The target is a DUF3892 domain-containing protein from Bacillota, or possibly one domain of it: MKAIKIKMKRNCGDSRNVQDIDSIYIDAANTYWKKSEVYDYLQKFPKTITVNIAPYPYLIPAMSIQGEKYVRSAANGTSKDNLLMLPRE

The starting binder is a nanobody of 123 residues: EVQLVESGGRLVRTGGSLRLSCAASGFTVSTANVGWFRQAPGKEREVVAAIHRKSGTITHASFVKGRFTISRDNAKNTVYLQMNSLKPEDTAVYYCAADFTATNDDDISFVYWGQGTQVTVSS

Here is the predicted structure of the unmutated complex.
Amino acid sequence: MKAIKIKMKRNCGDSRNVQDIDSIYIDAANTYWKKSEVYDYLQKFPKTITVNIAPYPYLIPAMSIQGEKYVRSAANGTSKDNLLMLPRE
Amino acid sequence: EVQLVESGGRLVRTGGSLRLSCAASGFTVSTANVGWFRQAPGKEREVVAAIHRKSGTITHASFVKGRFTISRDNAKNTVYLQMNSLKPEDTAVYYCAADFTATNDDDISFVYWGQGTQVTVSS
């Protein structure tokens, strides 16, 4: 499965923080999943969702200091977070 | 192989003290976000305390109220939670957590988890 676009949280227009993503569009599901749903899915099925921007890193489930479930791109030897580079709706 | 192994959880009386240990392997605790979370039955995991990977800044949850202290021993690659003035409300499974994989995030995050250690505080 591939992540192909994102929605940001309300009032996060200047954000470059992956924790400010609200939802992620999953191609095979043909819909947006809340980031907590993507987190829970990847806890059960790790390394099964990639970001649809080269080098196509997989998503990693992460928890914030506030206990919020979210996801970010795997480290792939680059400084770019490909998830934030996806088209925003 | 990344592993986090918690130990030290047991039954203690109200007002008692307990020290939890988290032995880490496969990464270096001094360069990772490390922390303790807890989960009581029927509740979500919540942060107890954490150390930021670069600055060493320590964060405690508000419910800690100075009772708990997180620390690390870099020579032993181990993280500790000293718990004092324990209350029945502190009864939970305590999890060690870490993240050494973030590349450009100033926020504290957690990716790797231990299996947990049970702490039970009796009246």
């Amino acid at each position: 499965m591939k992540a192909i676009k994102i929605k940001m949280k309300r009032n996060c227009g200047d954000s470059r923080n992956v924790q400010d993503i609200d939802s992620i569009y999953i191609d095979a599901a043909n819909t947006y999943w809340k980031k907590s749903e993507v987190y829970d899915y990847l806890q059960k099925f790790p390394k099964t969702i990639t970001v649809n921007i080269a080098p196509y890193p997989y998503l990693i489930p992460a928890m914030s200091i506030q206990g919020e479930k979210y996801v970010r791109s795997a480290a792939n030897g680059t400084s770019k977070d490909n998830l934030l580079m996806l088209p925003r709706e | 192989e990344v592993q986090l192994v918690e130990s030290g959880g047991r039954l203690v009386r109200t007002g008692g003290s307990l020290r939890l240990s988290c032995a880490a392997s496969g990464f270096t605790v001094s360069t990772a976000n490390v922390g303790w979370f807890r989960q009581a039955p029927g509740k979500e995991r919540e942060v107890v305390a954490a150390i930021h990977r670069k600055s060493g800044t320590i964060t405690h949850a508000s419910f800690v109220k100075g009772r708990f202290t997180i620390s690390r021993d870099n020579a032993k690659n181990t993280v500790y939670l000293q718990m004092n003035s324990l209350k029945p409300e502190d009864t939970a499974v305590y999890y060690c957590a870490a993240d050494f994989t973030a590349t450009n995030d100033d926020d504290i995050s957690f990716v790797y988890w231990g299996q947990g250690t049970q702490v039970t505080v009796s009246s």

The site centres on target strands carrying I60, A62, M63, Y70 and R72, with I65 in an adjoining loop. The nanobody meets it mainly through CDR3, its third binding loop. Binder D99 forms a salt bridge with target R72, and binder T101 hydrogen bonds to the same arginine. The backbones of binder I108 and F110 pair with those of target I65 and M63, respectively, and both binder residues rest against I65. Binder V111 covers target I60 and A62. From the binder's framework, F37 and W113 lie against target M63, and V47 against target I65.

Numbering runs sequentially along each chain and follows no antibody scheme. All structures here are computed, and every verdict on binding is a prediction drawn from a modelled interface, with nothing measured. Each variant is made from the parent sequence, meaning the best design so far.

The first variant combines A to V at position 50, in CDR2, with D to W at position 99, in CDR3, and is predicted to impair binding severely. In the parent sequence, A50 only grazes target I65, while D99 pairs with target R72. The variant cannot be placed reliably on the target. Losing the charge pair is a plausible cause, though the two changes are not separated here.

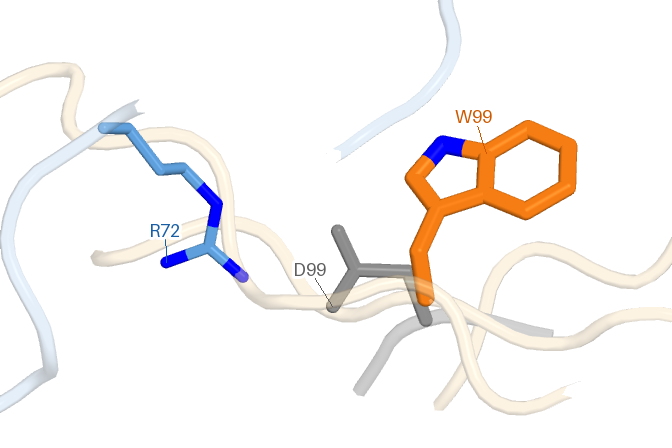
D to W at position 99, overlaid on the parent's pose, with the old side chain in gray, the new one in orange and target R72 in blue. Throughout, dashed lines are the polar contacts of just the one model drawn; only those that persist from model to model count as bonds in the text.

Changing T to K at position 57 leaves predicted binding about the same. Neither residue at this CDR2 position keeps in contact with the target, so the added length and positive charge probably have little to act on. The change is not kept.

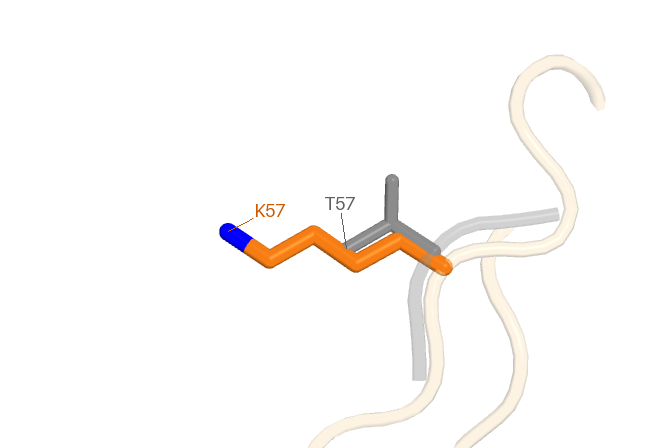
T to K at position 57, with no target residue near enough to draw.

Two CDR3 changes, T to S at position 103 and S to R at position 109, are together predicted to impair binding greatly. Beforehand, binder T103 brushes target A75, and binder S109 brushes target M63 and Y70. Afterwards, no dependable arrangement of the complex emerges. Arginine may be too large for a place between the backbone-paired binder residues 108 and 110, but the change at 103 could also contribute.

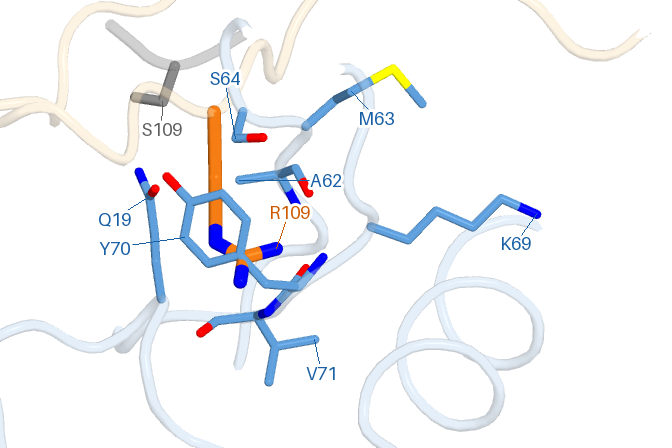
S to R at position 109, overlaid on the parent's pose, among target residues including Q19, M63 and Y70.

With F to R at position 100, the prediction is impaired binding. This CDR3 residue has no lasting contact with the target in either form, so the contacts do not explain the result. The parent sequence stays as it is.

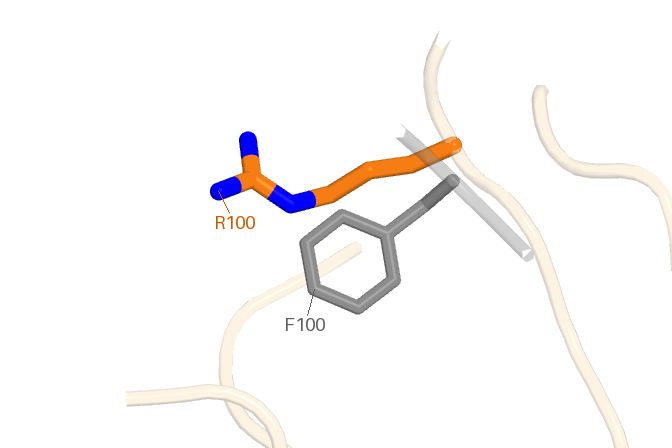
F to R at position 100, with no target residue within drawing range.

On its own, S to N at position 109 is predicted to impair binding. The serine lightly touches target M63 and Y70, whereas the asparagine settles against Y70. Closer contact need not be favorable: a larger polar group may cost more to accommodate than it returns.

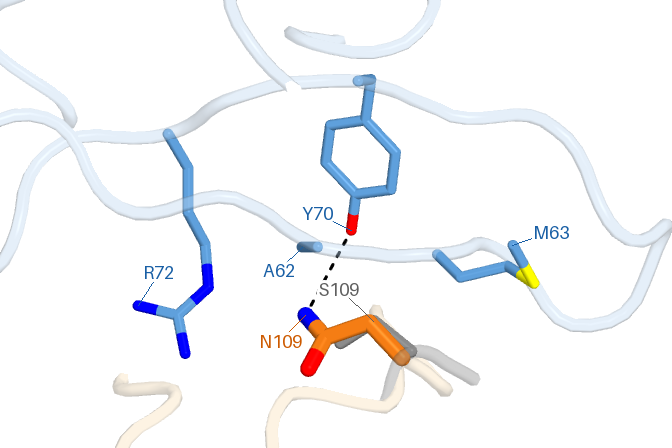
S to N at position 109, beside target A62, M63, Y70 and R72.

Pairing D to W at position 99 with D to L at position 107 is predicted to impair binding severely. Binder D99 has its salt bridge to target R72 in the parent sequence, and binder D107 just reaches target N17 and Q19. With both CDR3 acids replaced by hydrophobic residues, the nanobody finds no convincing position. Suspicion falls on the change shared with the first variant, although neither variant isolates it.

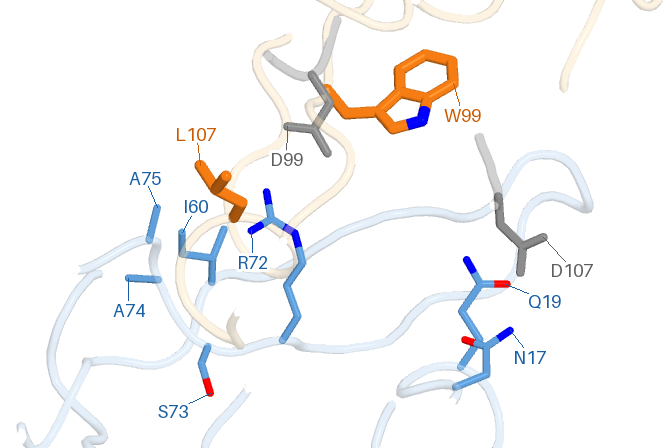
D to L at position 107 and D to W at position 99, overlaid on the parent's pose, near target residues including N17, Q19 and R72.

N to D at position 104, in CDR3, makes little difference to predicted binding. The asparagine has no regular partner, and the aspartate only skims target S79. Elsewhere, the backbone hydrogen bond between binder I108 and target I65 disappears. A small gain may offset a small loss, and the change is not carried forward.

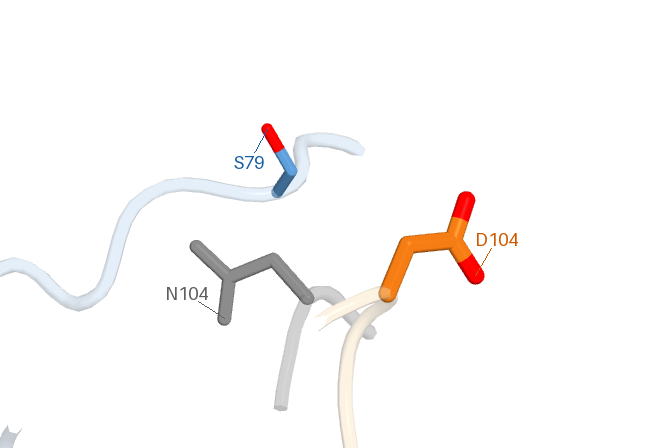
N to D at position 104, next to target S79.

A variant carrying N to S at position 104 and F to T at position 110 is predicted to impair binding sharply. Binder N104 has no consistent contact to lose, but F110 lies against target I65 and pairs with the backbone of target M63. The variant's placement is uncertain. Threonine offers much less nonpolar surface than phenylalanine, which makes position 110 the likelier cause without establishing it.

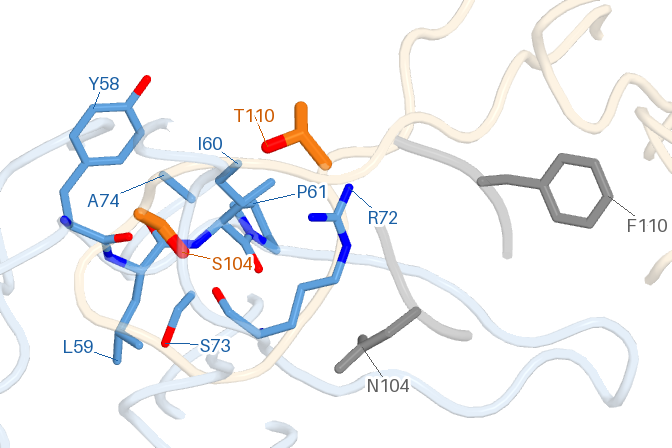
F to T at position 110 and N to S at position 104, overlaid on the parent's pose, with target residues including I60, P61 and R72.

The single change D to Y at position 99 is predicted to impair binding severely. A neutral aromatic ring replaces the aspartate that pairs with target R72, and the complex can no longer be modelled with confidence. Altering this position is therefore enough by itself, probably through lost charge, added bulk or both.

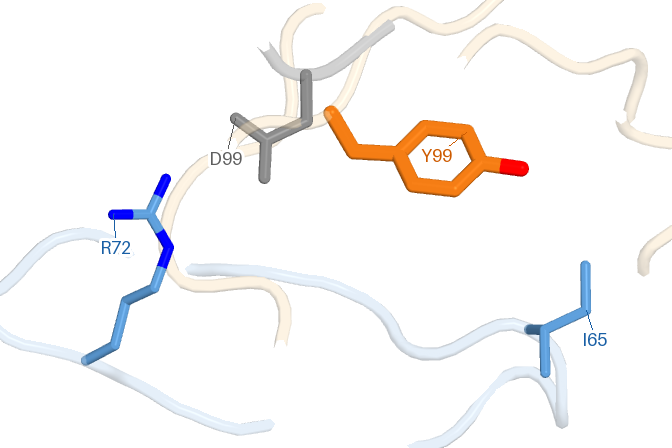
D to Y at position 99, overlaid on the parent's pose, with target I65 and R72.

V to I at position 111 is predicted to impair binding. Both versions of this CDR3 residue sit against target I60 and A62, so the contacts show no clear reason. Perhaps valine already fills the available space and the extra carbon crowds it. The starting design remains the parent sequence.

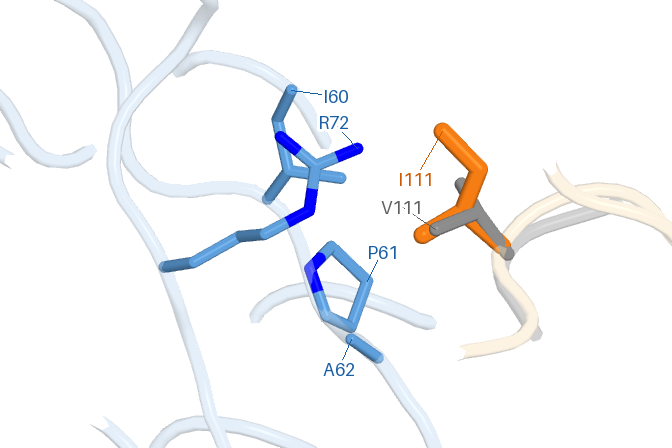
V to I at position 111, beside target I60, P61, A62 and R72.

Together, H to N at position 52 and I to W at position 108 are predicted to improve binding. Position 52, in CDR2, holds no steady contact before or after. At 108, in CDR3, tryptophan still lies against target I65, but the backbone hydrogen bond now goes to target Q19, in a helix, instead of I65. This suggests that the loop sits differently, though neither change can take sole credit. Both enter the parent sequence.

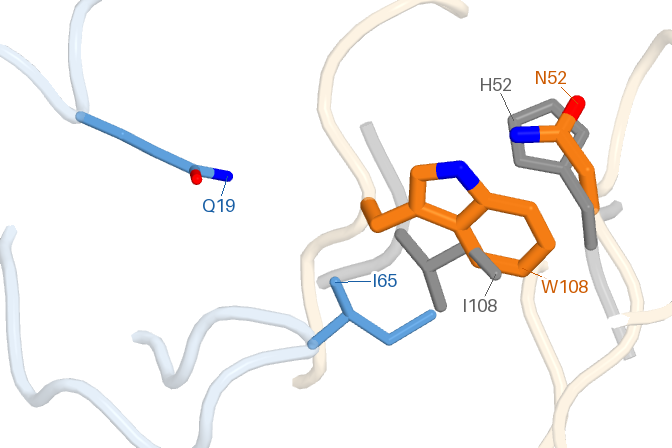
I to W at position 108 and H to N at position 52, with target Q19 and I65.

Changing D to E at position 99 is predicted to impair binding. Glutamate preserves the salt bridge with target R72, and binder S109 even gains a hydrogen bond to target Y70. Charge alone thus seems insufficient. The longer side chain may hold the loop less comfortably than aspartate does.

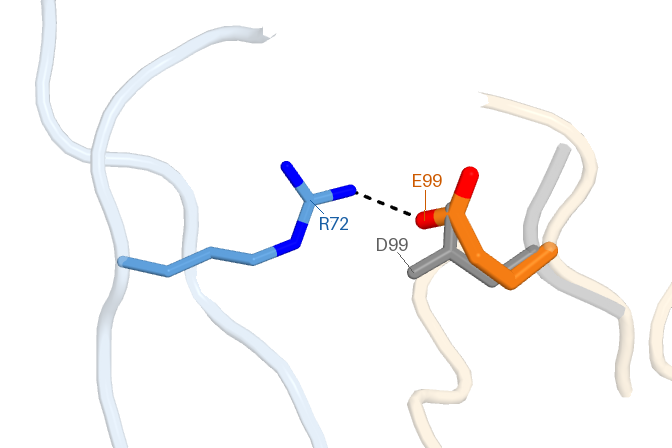
D to E at position 99, with target R72.

Made in the current parent sequence, S to N at position 109 is predicted to impair binding greatly. The serine now lies at the edge of contact with target Q19, M63, Y70 and R72, while asparagine again presses against Y70. Losses in both backgrounds suggest that this enclosed spot suits a very small side chain.

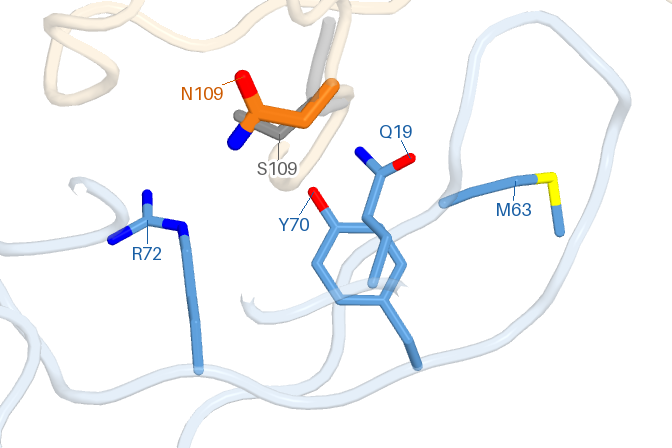
S to N at position 109, among target Q19, M63, Y70 and R72.

For F to L at position 110, the prediction is severely impaired binding. Phenylalanine contacts target I65 and bonds through its backbone to target M63, whereas the leucine variant has no trustworthy placement. Since leucine is also hydrophobic and has the same backbone groups, the ring's size or flat shape probably matters. That would also fit the earlier variant with threonine here.

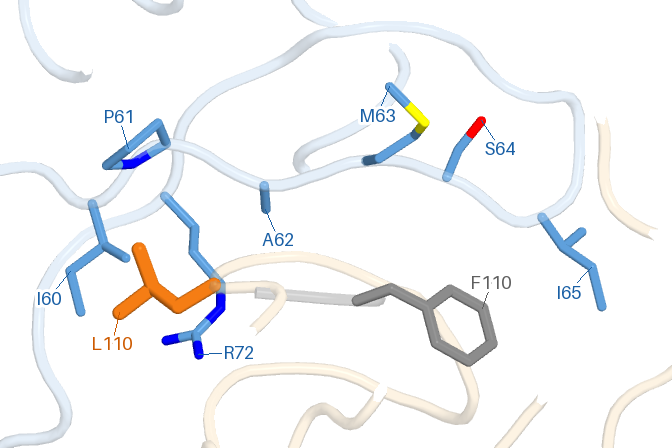
F to L at position 110, overlaid on the parent's pose, with target I60 through I65 and R72.

W to Q at position 108 is predicted to improve binding. Glutamine keeps the backbone hydrogen bond to target Q19 and gives up the packing against target I65. A large hydrophobic side chain therefore appears unnecessary, and a flexible polar one may be easier to accommodate while the backbone does the bonding. Q108 joins N52 in the parent sequence.

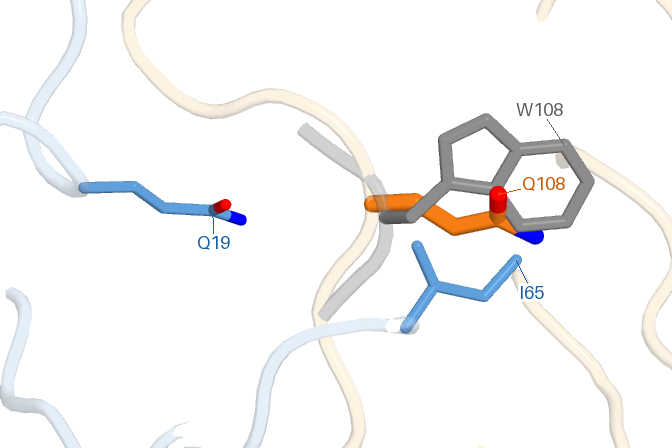
W to Q at position 108, with target Q19 and I65.

The change D to S at position 106, in CDR3, is predicted to impair binding. In this parent sequence, the aspartate nestles against target V18 and Y70 and hydrogen bonds to target Q19 and Y70. Serine maintains none of these contacts, probably because its short hydroxyl side chain cannot span the partners that a carboxylate reaches.

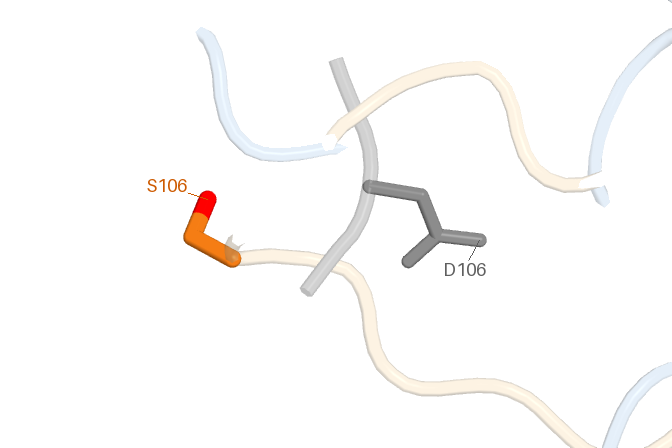
D to S at position 106, with the parent overlaid on the variant's pose and no target residue near enough to draw.

Applied to the present parent sequence, F to R at position 100 is predicted to improve binding, and it is kept. Neither residue contacts the target steadily, so the contacts again offer no explanation. The same change is unfavorable in the starting design, which differs only at positions 52 and 108. Its effect may be indirect and depend on how the loop sits.

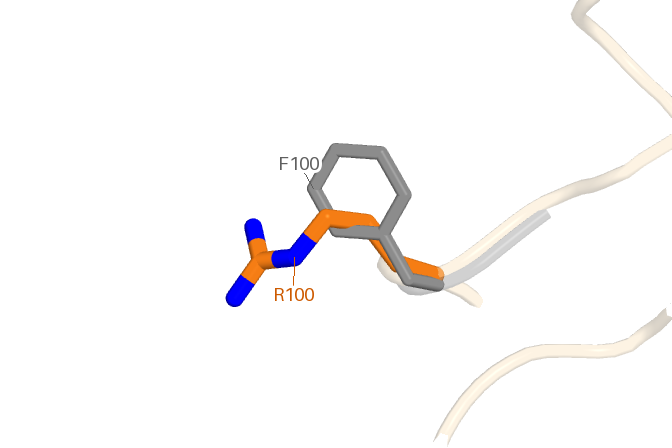
F to R at position 100, with no target residue close enough to appear.

Combining D to R at position 99 with T to P at position 103 is predicted to impair binding severely. In the parent sequence, D99 pairs with target R72 and T103 rests on target S79 and K80, but the variant cannot be positioned reliably. Arginine could repel R72 and proline could distort the loop. Their effects are not separated, and neither change is kept.

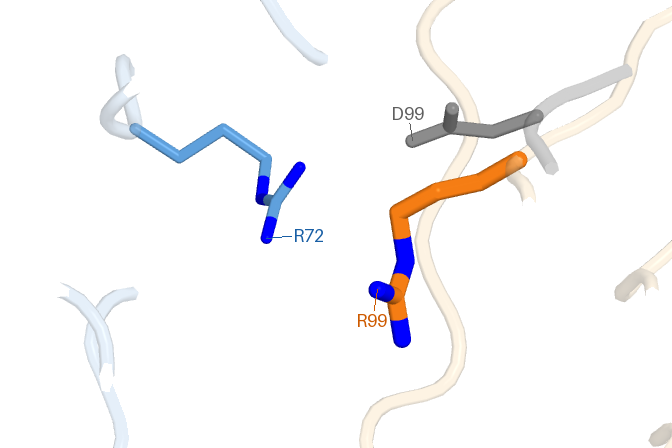
D to R at position 99, with target R72.

The best design overall carries H to N at position 52, F to R at position 100 and I to Q at position 108. Its interface is modelled with confidence, and it is predicted to bind far better than the start.

Its sequence is: EVQLVESGGRLVRTGGSLRLSCAASGFTVSTANVGWFRQAPGKEREVVAAINRKSGTITHASFVKGRFTISRDNAKNTVYLQMNSLKPEDTAVYYCAADRTATNDDDQSFVYWGQGTQVTVSS

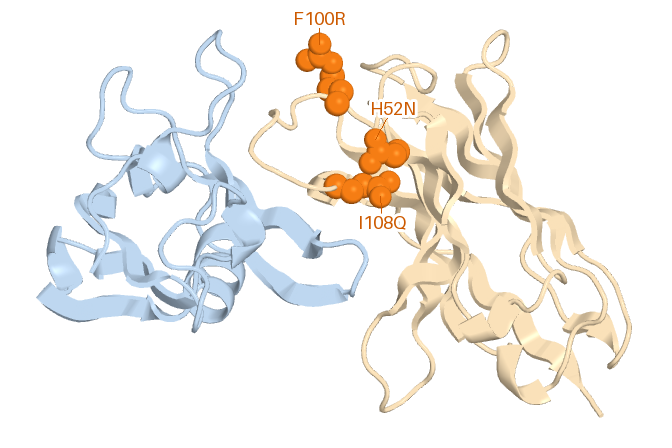
The whole final complex, with the target in pale blue, the binder in pale orange and the side chains that differ from the start as orange spheres.

Against this target, the predictions favor a binder that covers the hydrophobic patch and pairs a short acid with target R72. Aspartate at binder position 99 outperforms even glutamate, with T101 bonding to the same arginine. Phenylalanine is preferred at 110, against target I65, and valine at 111, against target I60 and A62. Binder F37 and W113 cover target M63, while binder V47 and T59 meet target I65, though these positions are never varied.

The predictions also favor a polar stretch of CDR3 that reaches the neighboring helices and loops. Binder D106 bonds to target Q19 and Y70, and the backbone of binder Q108 also reaches Q19. In the best design, binder T103 and N104 lie against target S79, and binder D107 bonds to target N17. Binder D105 forms a salt bridge with target R16 and bonds to the backbones of target V18 and D81. Residues 103 to 107 gain these contacts without being changed themselves, which suggests that the fit of the whole loop matters.

The changes to avoid, by these predictions, are replacing the aspartate at binder position 99 or 106, enlarging S109 or V111, and removing the ring at 110. Arginine at 100 is favored only in the background with N52 and Q108, so it should be judged together with the sequence around it.